Side-chain changes in a minibinder against a DUF465 domain-containing protein

The target was a DUF465 domain-containing protein from a species of Aliiglaciecola.

Target sequence: MQFEKHTLVNDFPEHHHTIRHLKMNDLHFAKLFDQYHEIENEVHQIEEKNNPVSDEYLETLKNQRISLKDQLYRLIQKTEKAL

Starting minibinder sequence: MKIKASKSEKKVVLKIFESLIDKLKKRLKSGEAISGDRTLLRLFEREYREFRKSGTMSEKAIKYLFLQVLYFASDDPNADEYLRALKKLAKYFQ

Predicted complex (target, then binder):
């Protein structure tokens, strides 16, 4: 059973250390990270396990995932520029 | 499959819907809206009306509300109450 995780680290492997730093030290980042993780897990479960949800609900989750990912990436970039 | 919420559970779930709808309406007015937010508002309002009438929820609906509380209401002082209530309802399906 090999299952690729769609975590933020898997999406941005070159930013691994910054992600870990922010997750541990920035409450706002940690909250967004947790929101992203939970939504990604649900989207993945719906698509992998053919869960019966409406296309509208899946689309709204996917839009939220995109927005969270963008916000997380902006925080990563901001942190790396300040170093 | 759906479960019928108790009187106290219905009260909490109605509060959850009302809080989410309010937060989403505020986001739409603020200019911070993202793609799909108007669709999401229509979905919340429809689900709210249906739940208000029936008092019933599917496991899918409970999971969806849980994610939306995390997304919109994690800083809400009532967020822990909302998440606990949804978790208890979800255990019915386990």

All structures and effects on binding described here were predicted by computation, and none was measured.

The first variant put phenylalanine in place of Tyr64, in the binder's third helix, and predicted affinity was much higher. The tyrosine had rested against target Tyr57 and Leu61 and hydrogen-bonded to Thr60, whereas phenylalanine packed against all three. This largely nonpolar patch probably suited a plain ring better than a hydroxyl, which is costly to strip of water. The variant became the current lead.

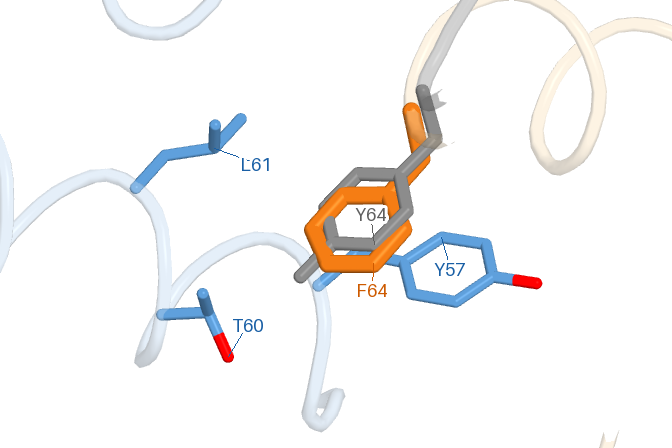
Phenylalanine in place of binder Tyr64 beside target Tyr57, Thr60 and Leu61, with the old side chain gray, the new one orange and target residues blue. The close-ups each come from a single predicted structure, whose polar contacts are dashed; the discussion ignores those that don't recur across predictions.

Isoleucine in place of Ser35, phenylalanine in place of Leu70 and glutamate in place of Asp75 were together predicted to weaken binding greatly. Binder loop residue 35 lost its backbone hydrogen bond to target Asn63, and residue 75 its faint contact with target Lys31. Phe70 reached target Asp34 and binder Lys63 gained a salt bridge to target Glu42, but some packing on target Tyr57 and Leu61 disappeared. No single change could be blamed, and none was kept.

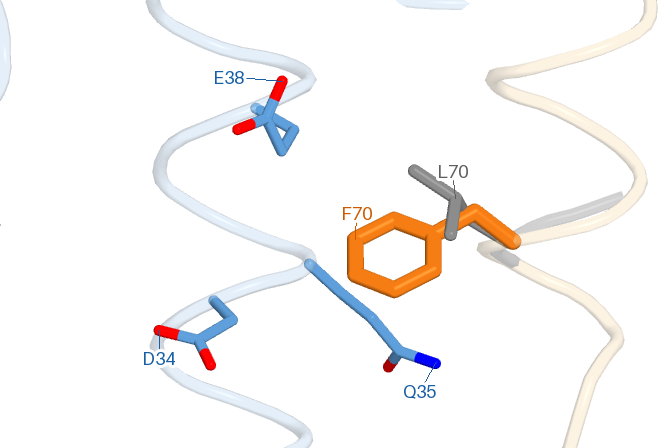
Phenylalanine in place of binder Leu70, with target Asp34, Gln35 and Glu38.

With arginine in place of Tyr71, in the third helix, the modelled interaction became far weaker. The tyrosine had lain against target Gln64 and Leu68, and with arginine there the binder could not be placed reliably. A flexible, charged side chain was presumably a poor substitute for a ring beside a leucine.

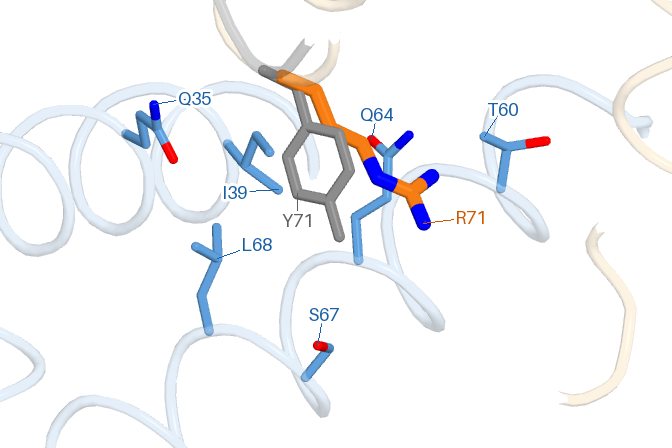
Arginine in place of binder Tyr71, overlaid on the earlier pose near target Gln64, Ser67 and Leu68.

Arginine in place of Leu43, in the second helix, was far inferior by the score. It traded packing on target Glu56 and Tyr57 for a salt bridge to Glu56, and binder Glu47 also lost its hold on Tyr57. The new charge pair and the contacts gained elsewhere apparently did not compensate for uncovering the target's ring.

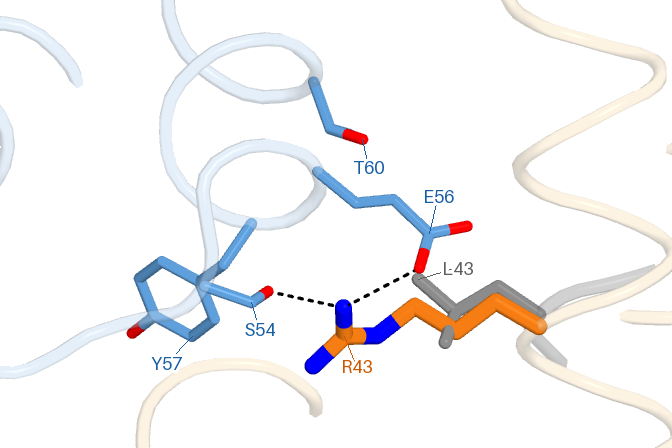
Arginine in place of binder Leu43, with target Glu56, Tyr57 and Thr60.

The next variant combined glycine in place of Thr39, tryptophan in place of Phe66 and phenylalanine in place of Tyr71, and was predicted to strengthen binding. Position 39, in the second helix, had no stable target contact before or after. In the third helix, Trp66 newly reached target Glu38, while Phe71 preserved the packing on target Gln64 and Leu68. Binder Lys60 also gained a hydrogen bond to target Asn51 and contact with Pro52. The wider interface may have helped, although the individual contributions were not separated. All three changes joined Phe64 in the current lead.

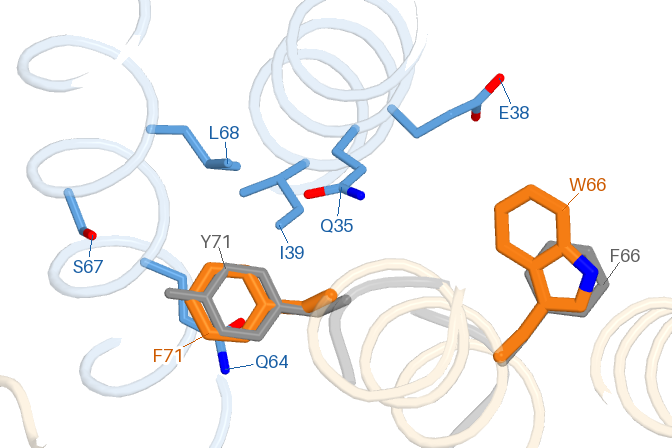
Phenylalanine in place of binder Tyr71 and tryptophan in place of Phe66, with target Glu38, Gln64 and Leu68.

Glutamine in place of Ile34, lysine in place of Glu47 and tyrosine in place of Gln68 gave much lower predicted affinity. In the current lead, loop residue Ile34 covered target Asn63, Gln64 and Ser67, while Glu47 and Gln68 hydrogen-bonded to target Tyr57 and Gln64, respectively. No dependable complex emerged to show which of these mattered most.

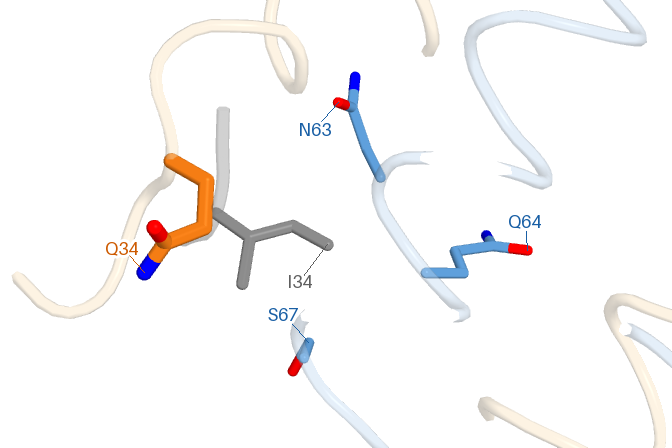
Glutamine in place of binder Ile34, superimposed on the earlier pose beside target Asn63, Gln64 and Ser67.

A variant with glutamate in place of Ile34, tyrosine in place of Lys63 and proline in place of Leu70 was predicted to diminish binding sharply. Glu34 retained none of the isoleucine's contacts. Tyr63 added a hydrogen bond to target Glu38, but Pro70 lost the packing on that residue and the backbone hydrogen bond to target Gln35. Binder Glu47 also parted from target Tyr57. Proline may have distorted the third helix, compounding the loss of nonpolar contact in the loop.

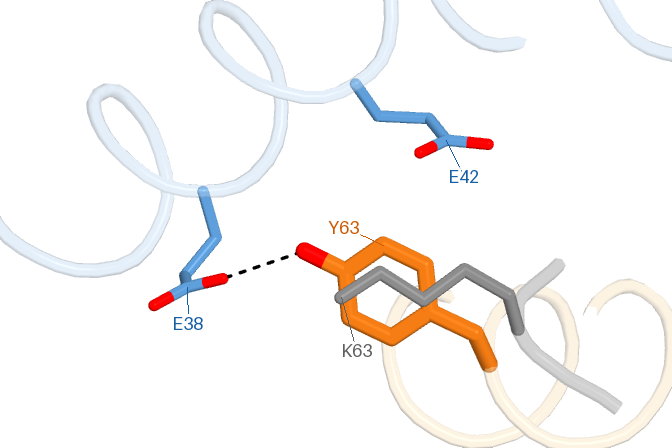
Tyrosine in place of binder Lys63, with target Glu38 and Glu42.

Alanine in place of Gly36 made the modelled interaction weaker. Either residue only grazed target Asn63, but its neighbours in the binder loop suffered: Ile34 left target Gln64 and Ser67, and Ser35 lost its backbone hydrogen bond to Asn63. Glycine probably permitted a loop shape that residues with side chains adopt less readily.

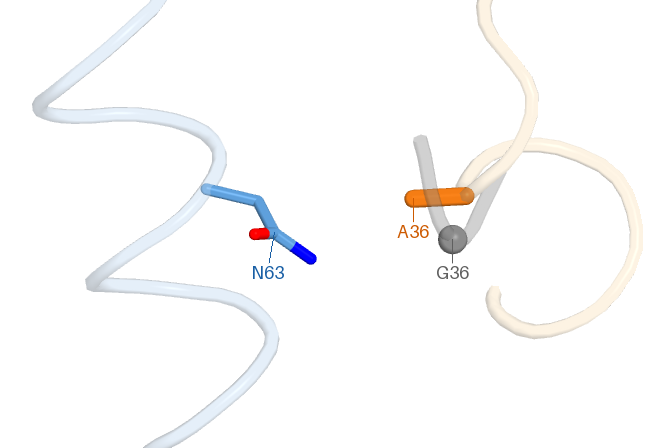
Alanine in place of binder Gly36, next to target Asn63.

Arginine in place of Lys63, in the third helix, left predicted affinity about the same. Packing against target Glu42 became a salt bridge, whose benefit may have been offset by the cost of drawing both charges out of water. The current lead retained lysine.

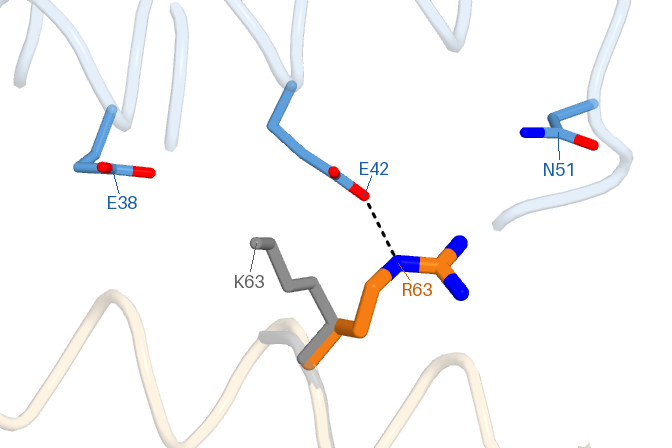
Arginine in place of binder Lys63, with target Glu38, Glu42 and Asn51.

With isoleucine in place of Leu43, the design was roughly level with the current lead by the score. Isoleucine still touched target Glu56 but not Tyr57, and binder Lys60 slipped off target Pro52. Unlike arginine at this position, it left binder Glu47 engaged with Tyr57, which may explain the tolerance. Leucine was kept.

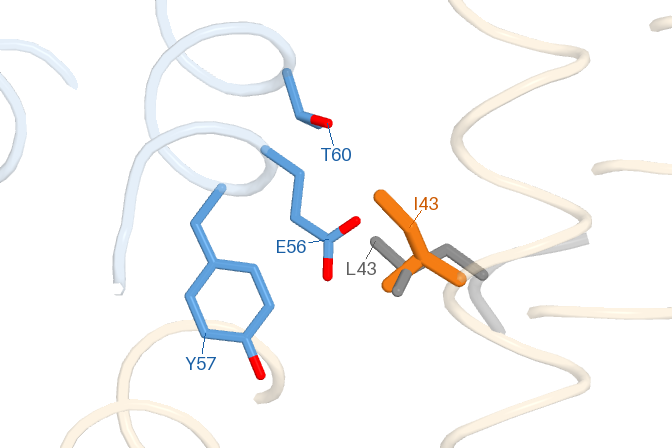
Isoleucine in place of binder Leu43, with target Glu56, Tyr57 and Thr60.

Glutamine in place of Arg46, valine in place of Ala61 and isoleucine in place of Phe71 were predicted to weaken binding severely. The changes removed the charge that paired with target Glu56, enlarged a residue at the edge of target Tyr57, and took away the ring lying on target Gln64 and Leu68. The resulting complex was too uncertain to distinguish these possible causes.

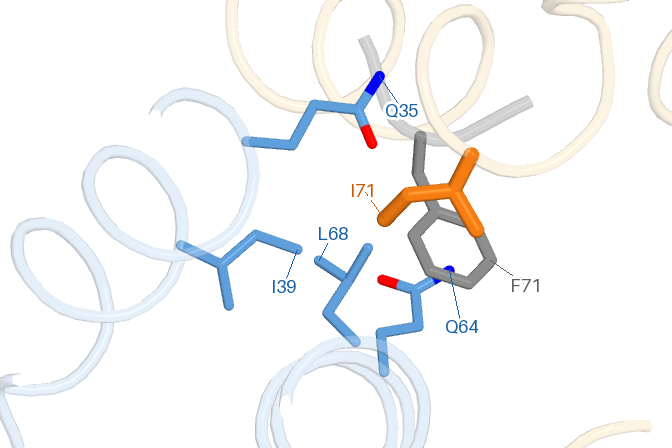
Isoleucine in place of binder Phe71, with target Gln35, Ile39, Gln64 and Leu68.

Histidine in place of Gln68, valine in place of Leu70 and aspartate in place of Ser74 produced a variant far inferior by the score. Each original residue had made a hydrogen bond: Gln68 to target Gln64, and Ser74 and the Leu70 backbone to target Gln35. Disturbing them together may have loosened the end of the third helix, though there was no trustworthy arrangement to inspect.

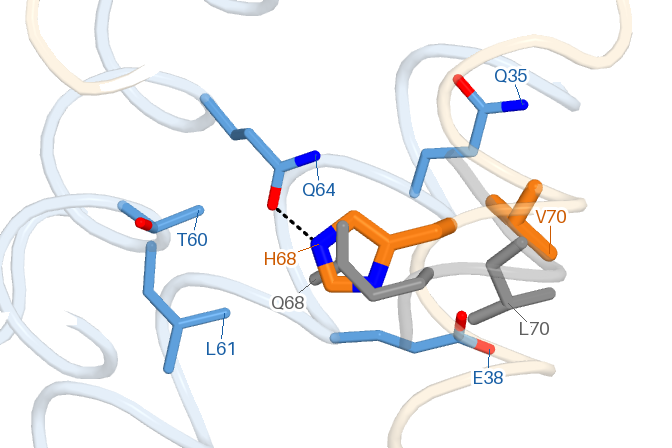
Valine in place of binder Leu70 and histidine in place of Gln68, with target Gln35, Glu38 and Gln64.

When the binder carried histidine in place of Arg46, valine in place of Leu67 and tryptophan in place of Ser74, predicted affinity was much lower. Leu67 had spanned target Glu38, Ile39, Glu42 and Leu61, a reach that the shorter valine probably lacked. Losing the arginine paired with target Glu56, or adding bulk near target Lys31 and Gln35, could also have contributed. The binder's position remained unresolved.

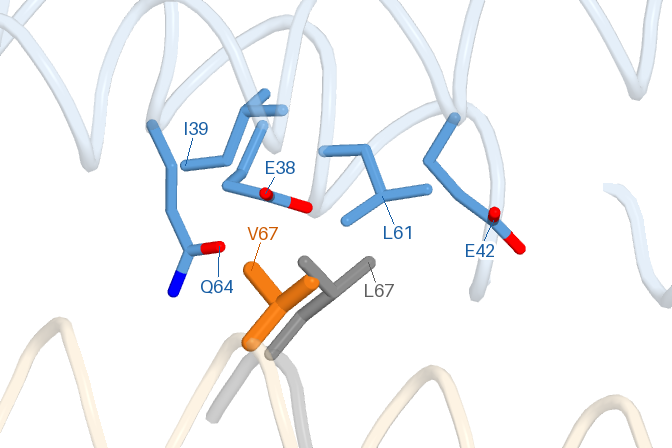
Valine in place of binder Leu67, among target Glu38, Ile39, Glu42 and Leu61.

Lysine in place of Glu47, phenylalanine in place of Leu70 and methionine in place of Phe71 made the modelled interaction far weaker. This set reversed a charge beside target Tyr57, put a ring where leucine had met target Gln35 and Glu38, and replaced the ring on target Leu68 with a flexible chain. Without a credible model of the complex, the cause stayed open.

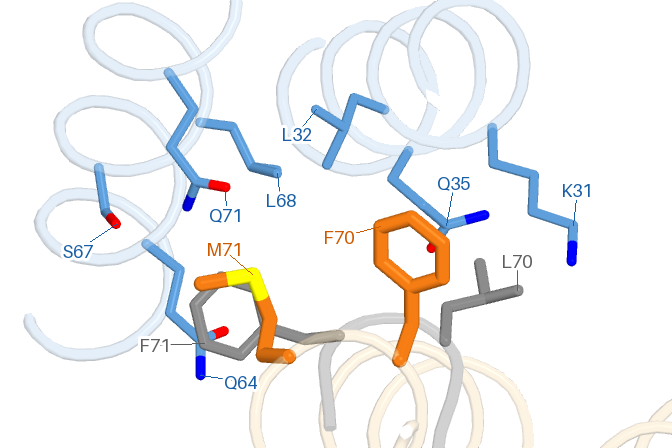
Methionine in place of binder Phe71 and phenylalanine in place of Leu70, with target Gln35, Gln64 and Leu68.

Another variant, with histidine in place of Arg46, tryptophan in place of Phe64 and serine in place of Phe71, was predicted to diminish binding greatly. Its placement on the target was uncertain. Tryptophan may have been too large for the patch at target Tyr57, Thr60 and Leu61, and serine too small to cover target Leu68, while histidine was unlikely to sustain the salt bridge to target Glu56.

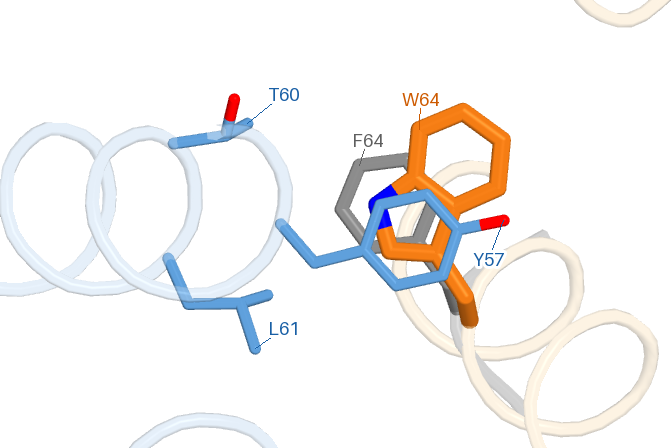
Tryptophan in place of binder Phe64, overlaid on the earlier pose with target Tyr57, Thr60 and Leu61.

Threonine in place of Gly36, histidine in place of Lys63 and glutamate in place of Asp75 were collectively far inferior by the score. Thr36 gained packing on target Glu59, Thr60 and Asn63, and His63 hydrogen-bonded to target Glu42. However, binder Ser35 lost its backbone bond to Asn63, as it had with alanine at position 36. Binder Leu43 also left target Glu56 and Tyr57, and Glu75 did not maintain the salt bridge to target Lys31. The new contacts seemed to come at the expense of more useful ones.

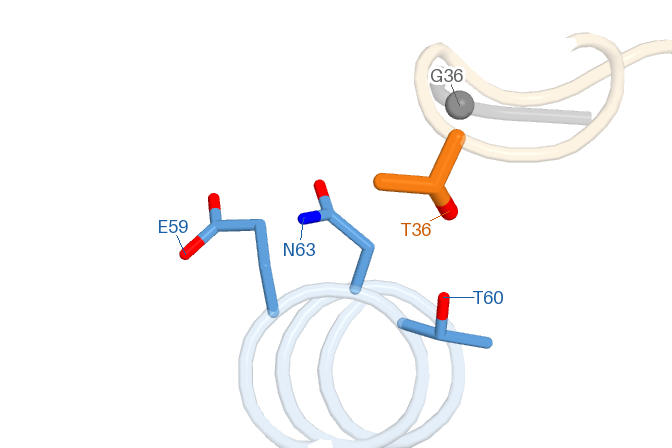
Threonine in place of binder Gly36, with target Glu59, Thr60 and Asn63.

With tyrosine in place of Arg46, serine in place of Phe71 and glutamate in place of Asp75, predicted affinity was far lower. The original residues had supplied salt bridges to target Glu56 and Lys31 and aromatic packing on target Gln64 and Leu68. Altering these widely spaced anchors plausibly explained why no reliable complex was obtained.

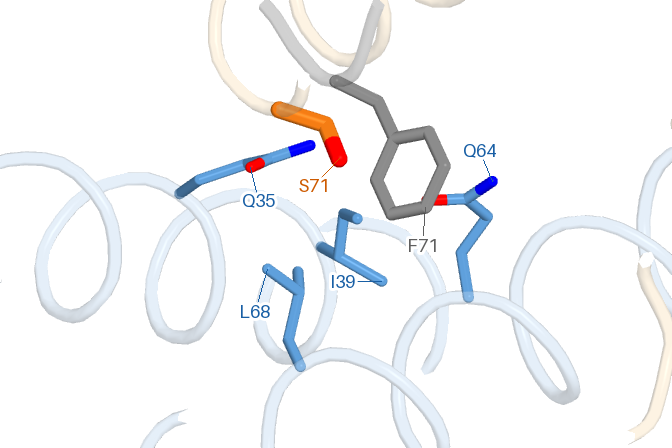
Serine in place of binder Phe71, with target Gln35, Ile39, Gln64 and Leu68.

The best design overall carried glycine in place of Thr39, phenylalanine in place of Tyr64, tryptophan in place of Phe66 and phenylalanine in place of Tyr71. Its interface was modelled with confidence, and its predicted affinity was much higher than that of the starting design.

Final minibinder sequence: MKIKASKSEKKVVLKIFESLIDKLKKRLKSGEAISGDRGLLRLFEREYREFRKSGTMSEKAIKFLWLQVLFFASDDPNADEYLRALKKLAKYFQ

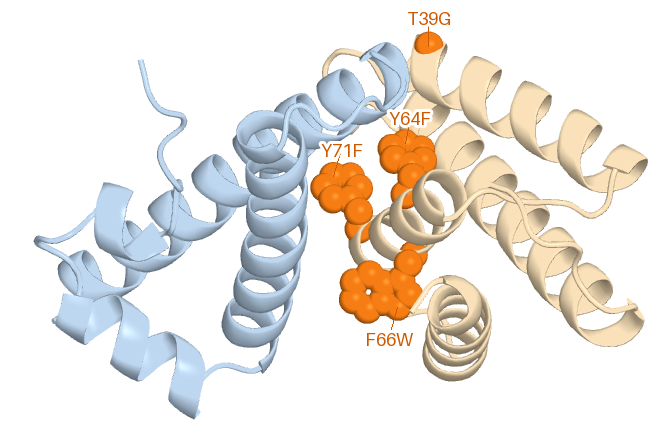
The whole final complex, with the target pale blue, the binder pale orange and side chains that differ from the start as orange spheres.

The predictions favored a binder whose third helix presented a nonpolar face: Phe64 on target Tyr57, Thr60 and Leu61, Leu67 reaching target Ile39 and Leu61, Leu70 beside target Gln35, and an aromatic ring at position 71 on target Gln64 and Leu68. Only Phe64 was shown to help on its own; Gly39, Trp66 and Phe71 were favored as a group. In the second helix, leucine or isoleucine suited position 43, with Glu47 holding target Tyr57. In the preceding loop, Gly36 appeared to keep Ile34 and Ser35 against the target. Binder Arg46 and Asp75 paired with target Glu56 and Lys31, and binder Gln68 and Ser74 added hydrogen bonds, although none of these four was tested alone.

The predictions disfavored arginine at binder position 43 or 71 and alanine at position 36. Less certainly, because other changes accompanied them, they also disfavored tryptophan at 64, valine at 67, replacements for Leu70 and other nonaromatic residues at 71. An added salt bridge was not enough to raise predicted affinity, and preserving the existing nonpolar packing and loop shape appeared to matter more.